# Shaping a nanobody against a Sphingomonas Hint domain protein

A methionine, set in a strand beside an alanine and an isoleucine, is the most distinctive residue of this site on a Hint domain-containing protein from *Sphingomonas*. The binder is a nanobody, numbered sequentially along its chain. All structures and outcomes here are computed predictions rather than measurements.

Target: MSVSIPRQRIASVTLRPMLYSGEQEGAFGGESLPIPRMGDRWAADIETAQLRLDAPGRDLVAALTQALTDDGSISIDQPNRPANMIAADGLVDGSGSGGTSLTVRGLPAGMAIARGIYFSIVHAGRRYVHMTTAASVVSSAGKVALPIWPMLRFLTVDGEIVELAQPRIEGKLTGFSGAKWIRNRIDPLGLVISERA

Starting nanobody, the first lead: QVKLEESGGGLVQAGRSLRLSCAASEHLDSSYFMGWFRQAPGKERESVAVIELRFGSASYADSVKGRFTISRDNAKKTLYLQMNSLKPEDTAVYYCAAARSPISPFDSWGQGTQVTVSS

Modelled complex:
């Protein structure tokens, strides 16, 4: 169960890939297996503004404190998204699929989705971030097969939410060790949310 | 709001080629995507080819891959669809369209041009 981190007092959220370059250890410290990149995931580098002793500052500190023991989640911005753009969420279409493509339904027919668009899949109570690797156009049936990176980390479950409008990254929070209020302020923090394996 | 006007449609024998043009009222890069759609009688409109204007990458329907090529001429504010090896199933009204954002519906459309492919 993750803690939703509010965006007030957040100066920036920057996604970066976490490549699974670590090798799986053999039984006797032996040879690593070649990795087909099934463990690739995301981290978000987060910078806060200066925090104040006000409702937004208290809300953020509370969320960060709670995230010391739970996972945190925070919304991420789409690249090149105009401020007034309307986006729609969709649903995973079909169960039991894996790999580098995700079929999504329930989107407006004729909607174009560019390469490099982020989205999250809400699967089994956790969020998994993916990025489109090529442009697609939603069919007249409201469906689209999105080519994605990284590959799916689970087999699909029909009807799970695909968050295109406001994707969220979820994972382990680091860079916060507690609130240090000095004269009713906390200096800007550098934080990281890393998706779990 | 960009205005779009298609031309170049007509009757053509199967196996032959045709090039469609779409004249735009504004520079093409005022749009994020432009594309060609088609609608055959009794069927829903489907995408044929879409180009991302800033970077030039193109996407095609499976039924036209290898036969159709989308391109543009920014100086002439014109989008093209080169249609080779035409088949009777390519018969449709072809529309030029534009979308302003990386996630958006196509919201600017031309009036369409008829392409008829005889066997």
């Amino acid at each position: 169960m993750s803690v939703s981190i509010p965006r007030q007092r957040i100066a920036s959220v920057t996604l970066r890939p976490m490549l699974y370059s670590g090798e799986q250890e053999g039984a006797f410290g032996g040879e690593s297996l070649p990795i087909p990149r099934m463990g690739d995931r995301w981290a978000a580098d987060i910078e806060t503004a200066q925090l104040r002793l006000d409702a937004p500052g208290r809300d953020l500190v509370a969320a960060l404190t709670q995230a010391l023991t739970d996972d945190g989640s925070i919304s991420i911005d789409q690249p090149n998204r105009p401020a007034n753009m309307i986006a729609a969420d969709g649903l995973v279409d079909g169960s039991g699929s894996g790999g580098t493509s995700l079929t999504v339904r329930g989107l407006p027919a004729g909607m174009a989705i560019a390469r490099g668009i982020y989205f999250s899949i809400v699967h089994a109570g956790r969020r998994y971030v993916h990025m489109t690797t090529a442009a697609s156009v939603v069919s007249s049936a409201g469906k689209v097969a999105l080519p994605i990176w990284p590959m799916l980390r689970f087999l699909t479950v029909d009807g799970e939410i695909v968050e295109l409008a406001q994707p969220r990254i979820e994972g382990k929070l680091t860079g916060f060790s507690g609130a240090k209020w000095i004269r009713n302020r906390i200096d800007p923090l550098g934080l990281v949310i890393s998706e779990r394996a | 709001q960009v205005k779009l006007e298609e031309s170049g449609g007509g009757l053509v024998q199967a196996g032959r080629s045709l090039r469609l043009s779409c004249a735009a009222s504004e520079h093409l890069d005022s749009s994020y995507f432009m594309g060609w759609f088609r609608q055959a009688p009794g069927k829903e409109r489907e995408s044929v080819a879409v180009i991302e204007l800033r970077f030039g990458s193109a996407s095609y329907a499976d039924s036209v891959k290898g036969r159709f090529t989308i391109s543009r001429d920014n100086a002439k504010k014109t989008l093209y669809l080169q249609m080779n090896s035409l088949k009777p199933e390519d018969t449709a009204v072809y529309y030029c369209a534009a979308a302003r954002s990386p996630i958006s519906p196509f919201d600017s459309w031309g009036q369409g041009t008829q392409v008829t492919v005889s066997s």

## P105Y/F106G

How is the predicted binding of P105Y/F106G best described? Impaired. In the binder's CDR3, P105 grazes target G110 and M111, while F106 rests against target A112 and V137. The mutant cannot be placed reliably. Losing the phenyl ring may cost hydrophobic contact, but tyrosine could also be responsible.

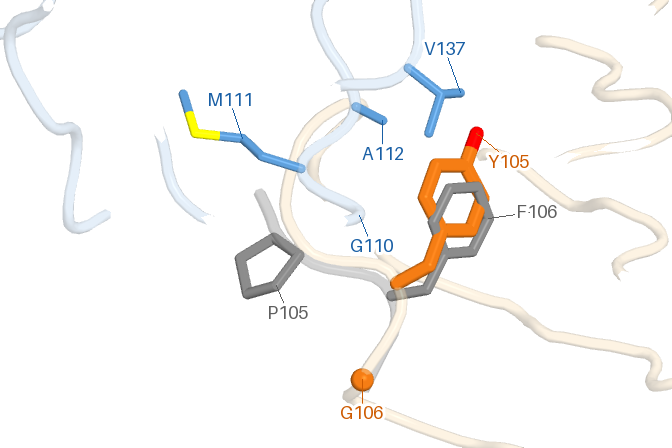
P105Y/F106G is overlaid on the earlier pose near target M111 and V137, with old side chains gray, new ones orange and the target blue. In every panel, a dashed line is a polar contact in that particular model; the description keeps to bonds found in a majority of the models.

## S31K/I103T

Does S31K/I103T send predicted binding up, down or nowhere? Down. CDR1's S31 has no consistent partner, whereas CDR3's I103 nestles among target M85, M111 and I117. The mutant's pose is uncertain. Threonine's hydroxyl probably suits that greasy pocket poorly, though lysine's effect is not separated.

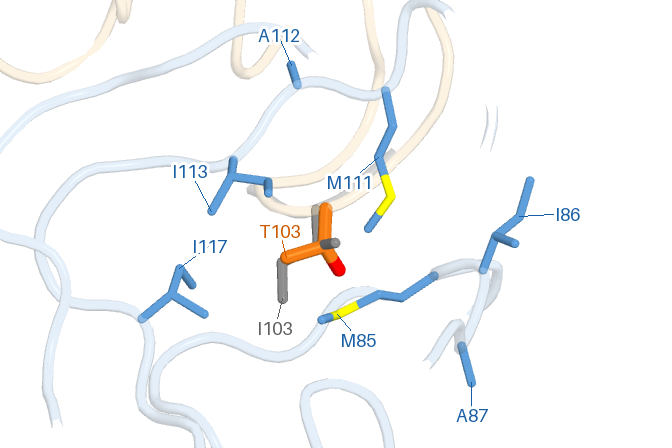
I103T is shown with target M85, M111 and I117.

## F33I/S101D

What happens to modelled binding with F33I/S101D? It likely falls. CDR1's F33 covers target A112, I113, A114 and A135, and CDR3's S101 meets target P82. No dependable pose emerges. Either losing the broad ring or putting a charge beside proline could explain this.

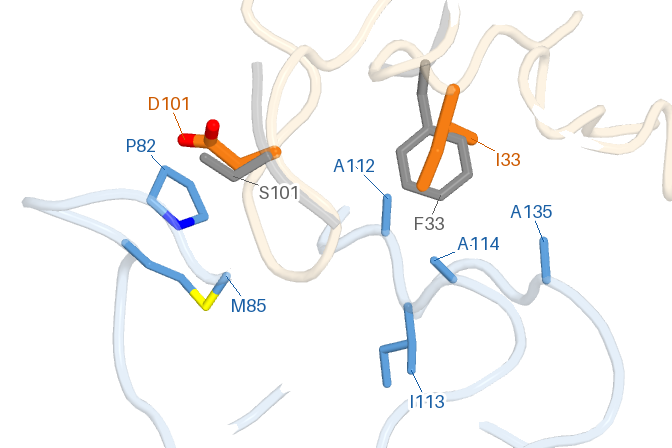
F33I/S101D is shown with target P82, A112, I113, A114 and A135.

## S101G

Can S101G be regarded as beneficial? Yes, predicted binding improves, and this mutant becomes the current lead. Glycine only brushes target P82, where serine sat against it. Since contact shrinks, the gain may come from backbone freedom that helps CDR3 settle.

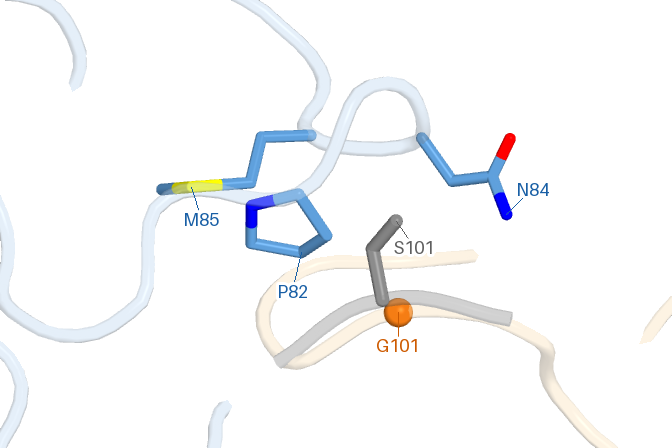
S101G is shown with target P82, N84 and M85.

## I103V

How does I103V fare in predicted binding? About the same, so isoleucine stays. Valine keeps target M85, M111 and I117, loses L164, which isoleucine reaches in the current lead, and adds a backbone hydrogen bond with target I86. The pocket seems to accept either branched hydrocarbon.

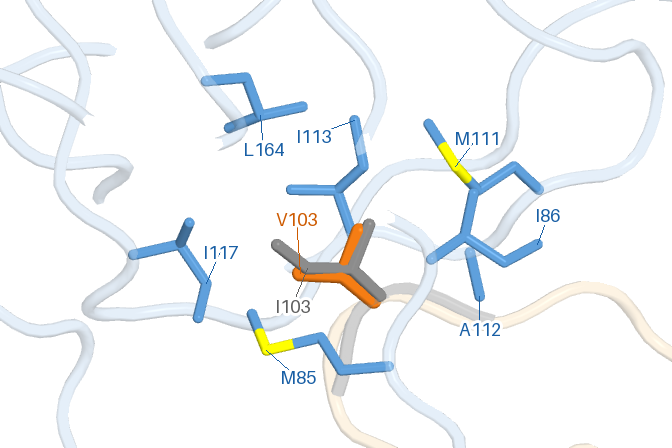
I103V is shown with target M85, I86, M111, I117 and L164.

## E52F/F106W

Is modelled binding up, down or flat for E52F/F106W? Sharply down. CDR2's E52 lightly touches target A114 and R115, and F106 lies against target A112 and V137. The mutant has no trustworthy pose. Both replacements add bulk, so crowding at either position is plausible.

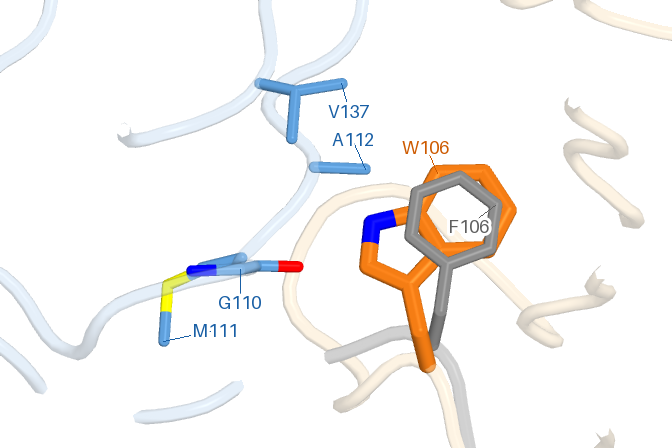
F106W is overlaid on the earlier pose near target A112 and V137.

## S104Y/F106V

What does S104Y/F106V do to predicted binding? It likely drops steeply. The backbone of CDR3's S104 hydrogen-bonds to that of target A112, which F106 also touches. The mutant's placement is unresolved. Tyrosine might obstruct this close backbone approach, or valine might be too short to replace the ring.

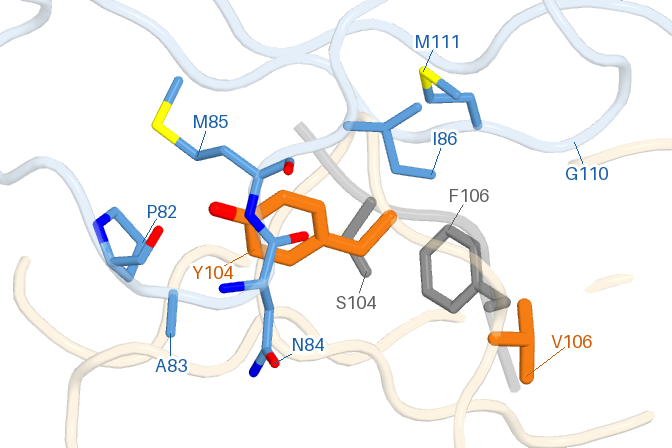
S104Y/F106V is overlaid on the earlier pose near target M85, I86 and M111.

## P102G

Is P102G expected to help engage the target? No, it is detrimental. CDR3's P102 leans on target P82 and makes a backbone hydrogen bond with target A114. With glycine, no pose is convincing. Proline probably supplies both a nonpolar surface and the rigidity to align that bond.

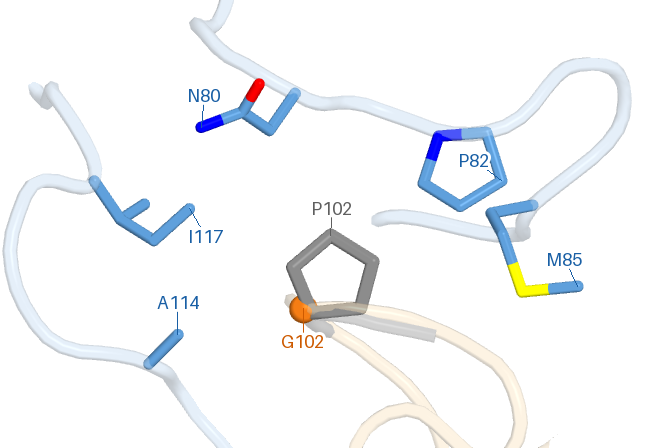
P102G is shown with target P82, A114 and I117.

## E52Q/F106R

How should the predicted binding of E52Q/F106R be characterised? Severely impaired. Glutamine removes the binder's negative charge near target R115, while arginine brings a positive one to the nonpolar A112 and V137. The complex cannot be modelled with confidence. Every F106 replacement so far accompanies a loss, but always with a second mutation.

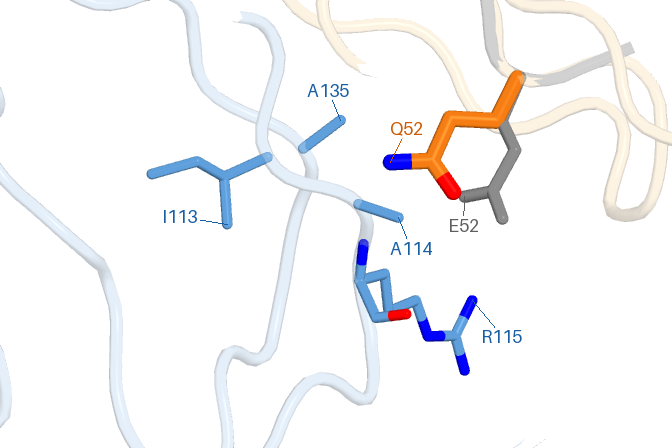
E52Q is overlaid on the earlier pose near target A114 and R115.

## P105L

Up, down or flat: where does P105L take predicted binding? Strongly up, making this the current lead. Proline at this point contacts only target I86, while leucine also reaches G110 and M111. Elsewhere, binder E52 gains a hydrogen bond to the backbone of target R115, and F106 leaves target V137. Leucine's longer, flexible hydrocarbon probably fills out this hydrophobic patch.

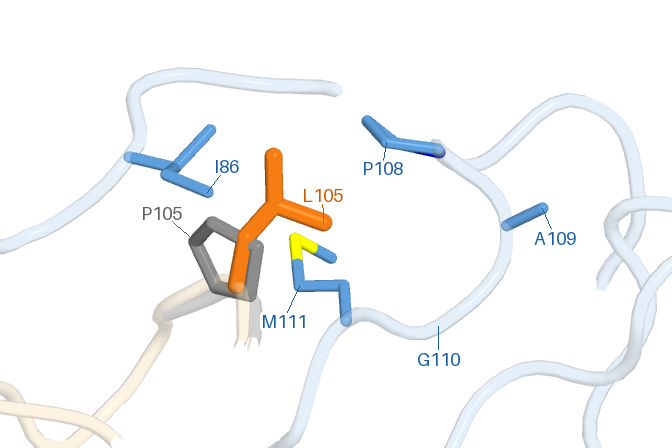
P105L is shown with target I86, G110 and M111.

## E52D/R100S

What becomes of modelled binding with E52D/R100S? It likely falls a long way. Aspartate loses glutamate's contact with target A114 and its bond to the R115 backbone. CDR3 position 100 merely skims target N84 as either residue. Binder Y32 and F33 also lose target A114 and I113, respectively. Aspartate looks too short, although R100S may contribute.

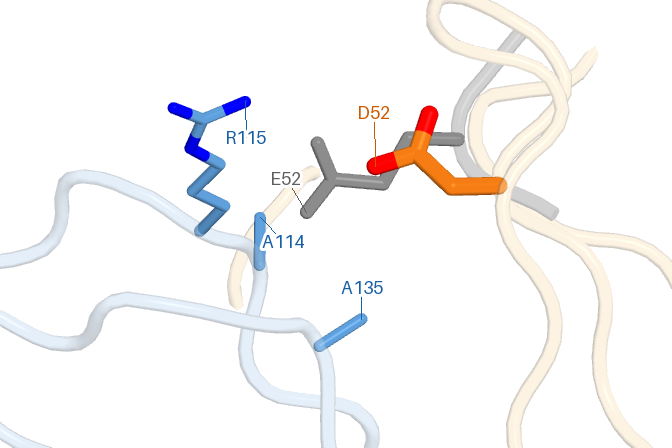
E52D is shown with target A114, R115 and A135.

## S59T

Does S59T count as beneficial for predicted binding? No, it is inconsequential and is not kept. In CDR2, threonine preserves serine's hydrogen bond to the backbone of target A135 and adds contact with that residue. An extra methyl group apparently offers too little to matter.

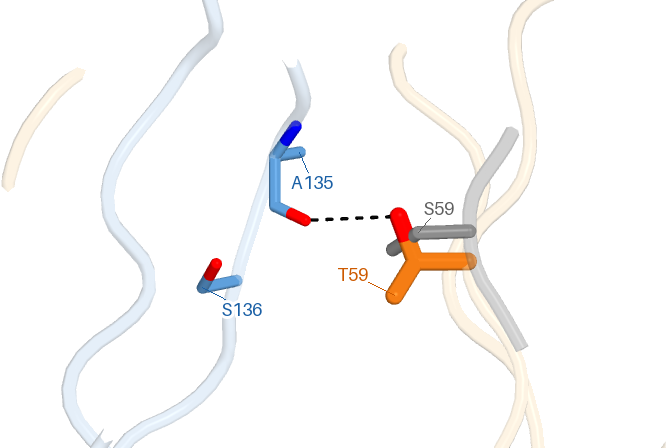
S59T is shown with target A135 and S136.

## Y32I

What is the predicted binding outcome of Y32I? It is impaired. CDR1's tyrosine lies against target A114, but isoleucine finds no lasting partner. Binder E44, in the framework, also loses target S140, and S59 loses its bond to A135. These distant changes suggest that the ring helps set the nanobody's orientation.

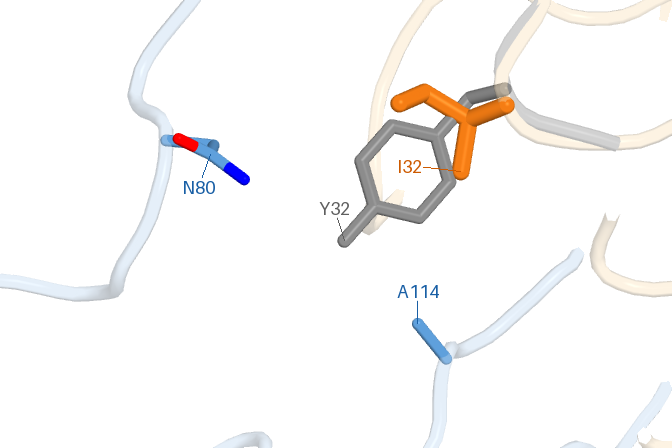
Y32I is shown with target N80 and A114.

## I103T/L105P

Does computed binding rise, fall or hold with I103T/L105P? It falls heavily, and the pose becomes uncertain. I103 had occupied the pocket of target M85, M111, I117 and L164, with a backbone bond to I86, while L105 covered I86, G110 and M111. Restoring proline undoes a large predicted gain, so threonine's share is unclear.

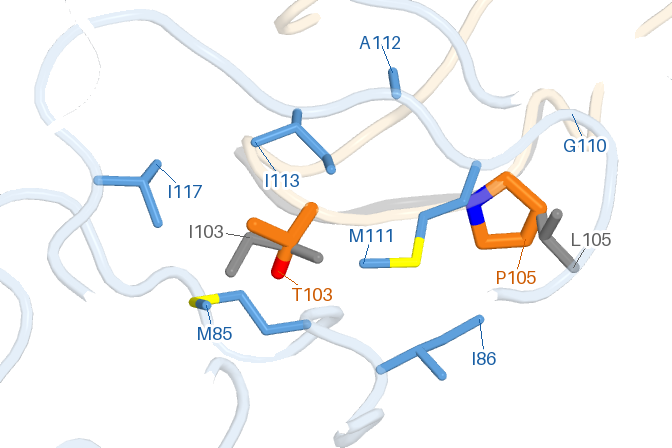
I103T/L105P is shown with target M85, I86, M111 and I117.

## S59W/S104A

What happens to predicted binding with S59W/S104A? It likely goes up, and the pair enters the current lead. Tryptophan trades serine's hydrogen bond for broad contact with target A135, S136 and V137. Alanine preserves the backbone bond to target A112, which needs no hydroxyl. Framework E44 and S47 release target S140 and V137, respectively. The large ring may compensate, but neither mutation is tested alone.

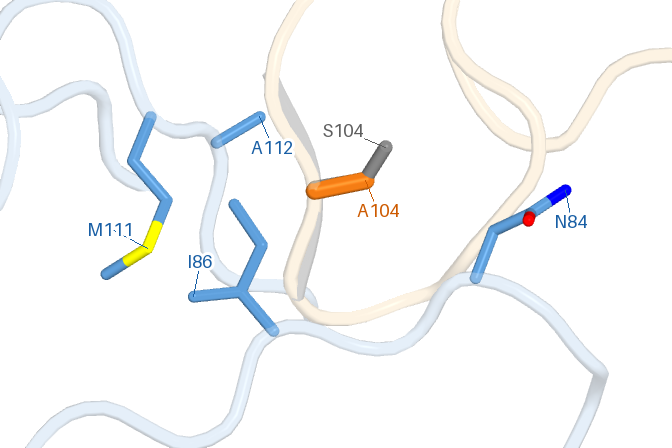
S104A is shown with target N84, I86, M111 and A112.

## Y32W

Can Y32W be called beneficial in the model? No, it makes little difference, and tyrosine stays. Tyrosine now only grazes target A114, whereas tryptophan settles against target P82. Either aromatic ring seems adequate here.

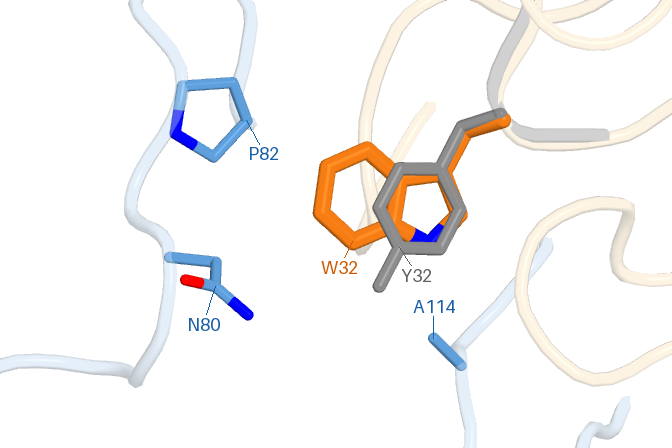
Y32W is shown with target P82 and A114.

## Y32P

How is predicted binding affected by Y32P? It is greatly impaired. Proline makes no persistent target contact, but losing tyrosine's slight touch on target A114 hardly explains so large a drop. Proline may distort CDR1 next to F33, in addition to removing the aromatic ring.

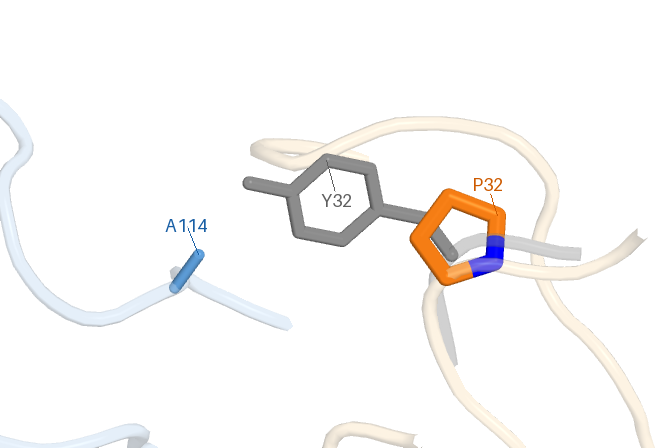
Y32P is shown with target A114.

## What this target wants

The best design carries S59W/S101G/S104A/P105L. Its predicted binding is far better than the starting nanobody's, and its interface is modelled with confidence.

Final nanobody: QVKLEESGGGLVQAGRSLRLSCAASEHLDSSYFMGWFRQAPGKERESVAVIELRFGSAWYADSVKGRFTISRDNAKKTLYLQMNSLKPEDTAVYYCAAARGPIALFDSWGQGTQVTVSS

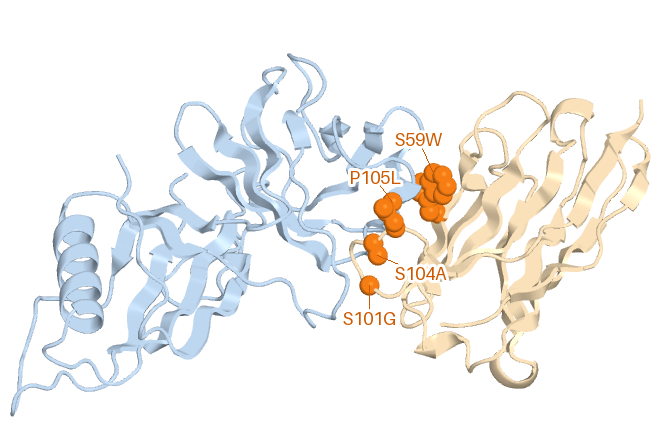
The final complex shows the target in pale blue, the binder in pale orange and the mutated side chains as orange spheres.

The predictions favor a hydrophobic CDR3 held by backbone hydrogen bonds to target I86, A112 and A114. On the binder, they favor glycine at 101, proline at 102, isoleucine or valine at 103 in the pocket by target M111, a small residue at 104, and leucine at 105 against target I86 and M111.

Around this core, the favored design keeps an aromatic residue at 32, F33 and F106 against target A112, and E52 reaching the backbone of target R115. Binder V50 and W59 cover target V137. Support for the choices at 33, 52, 104 and 106, and for W59, comes from contacts and paired mutations, so it is less certain.

The clearest things to avoid, by these predictions, are glycine at 102, isoleucine or proline at 32, and a return to proline at 105. More tentatively, they argue against a polar residue at 103, bulk at 104, and replacing F33, E52 or F106.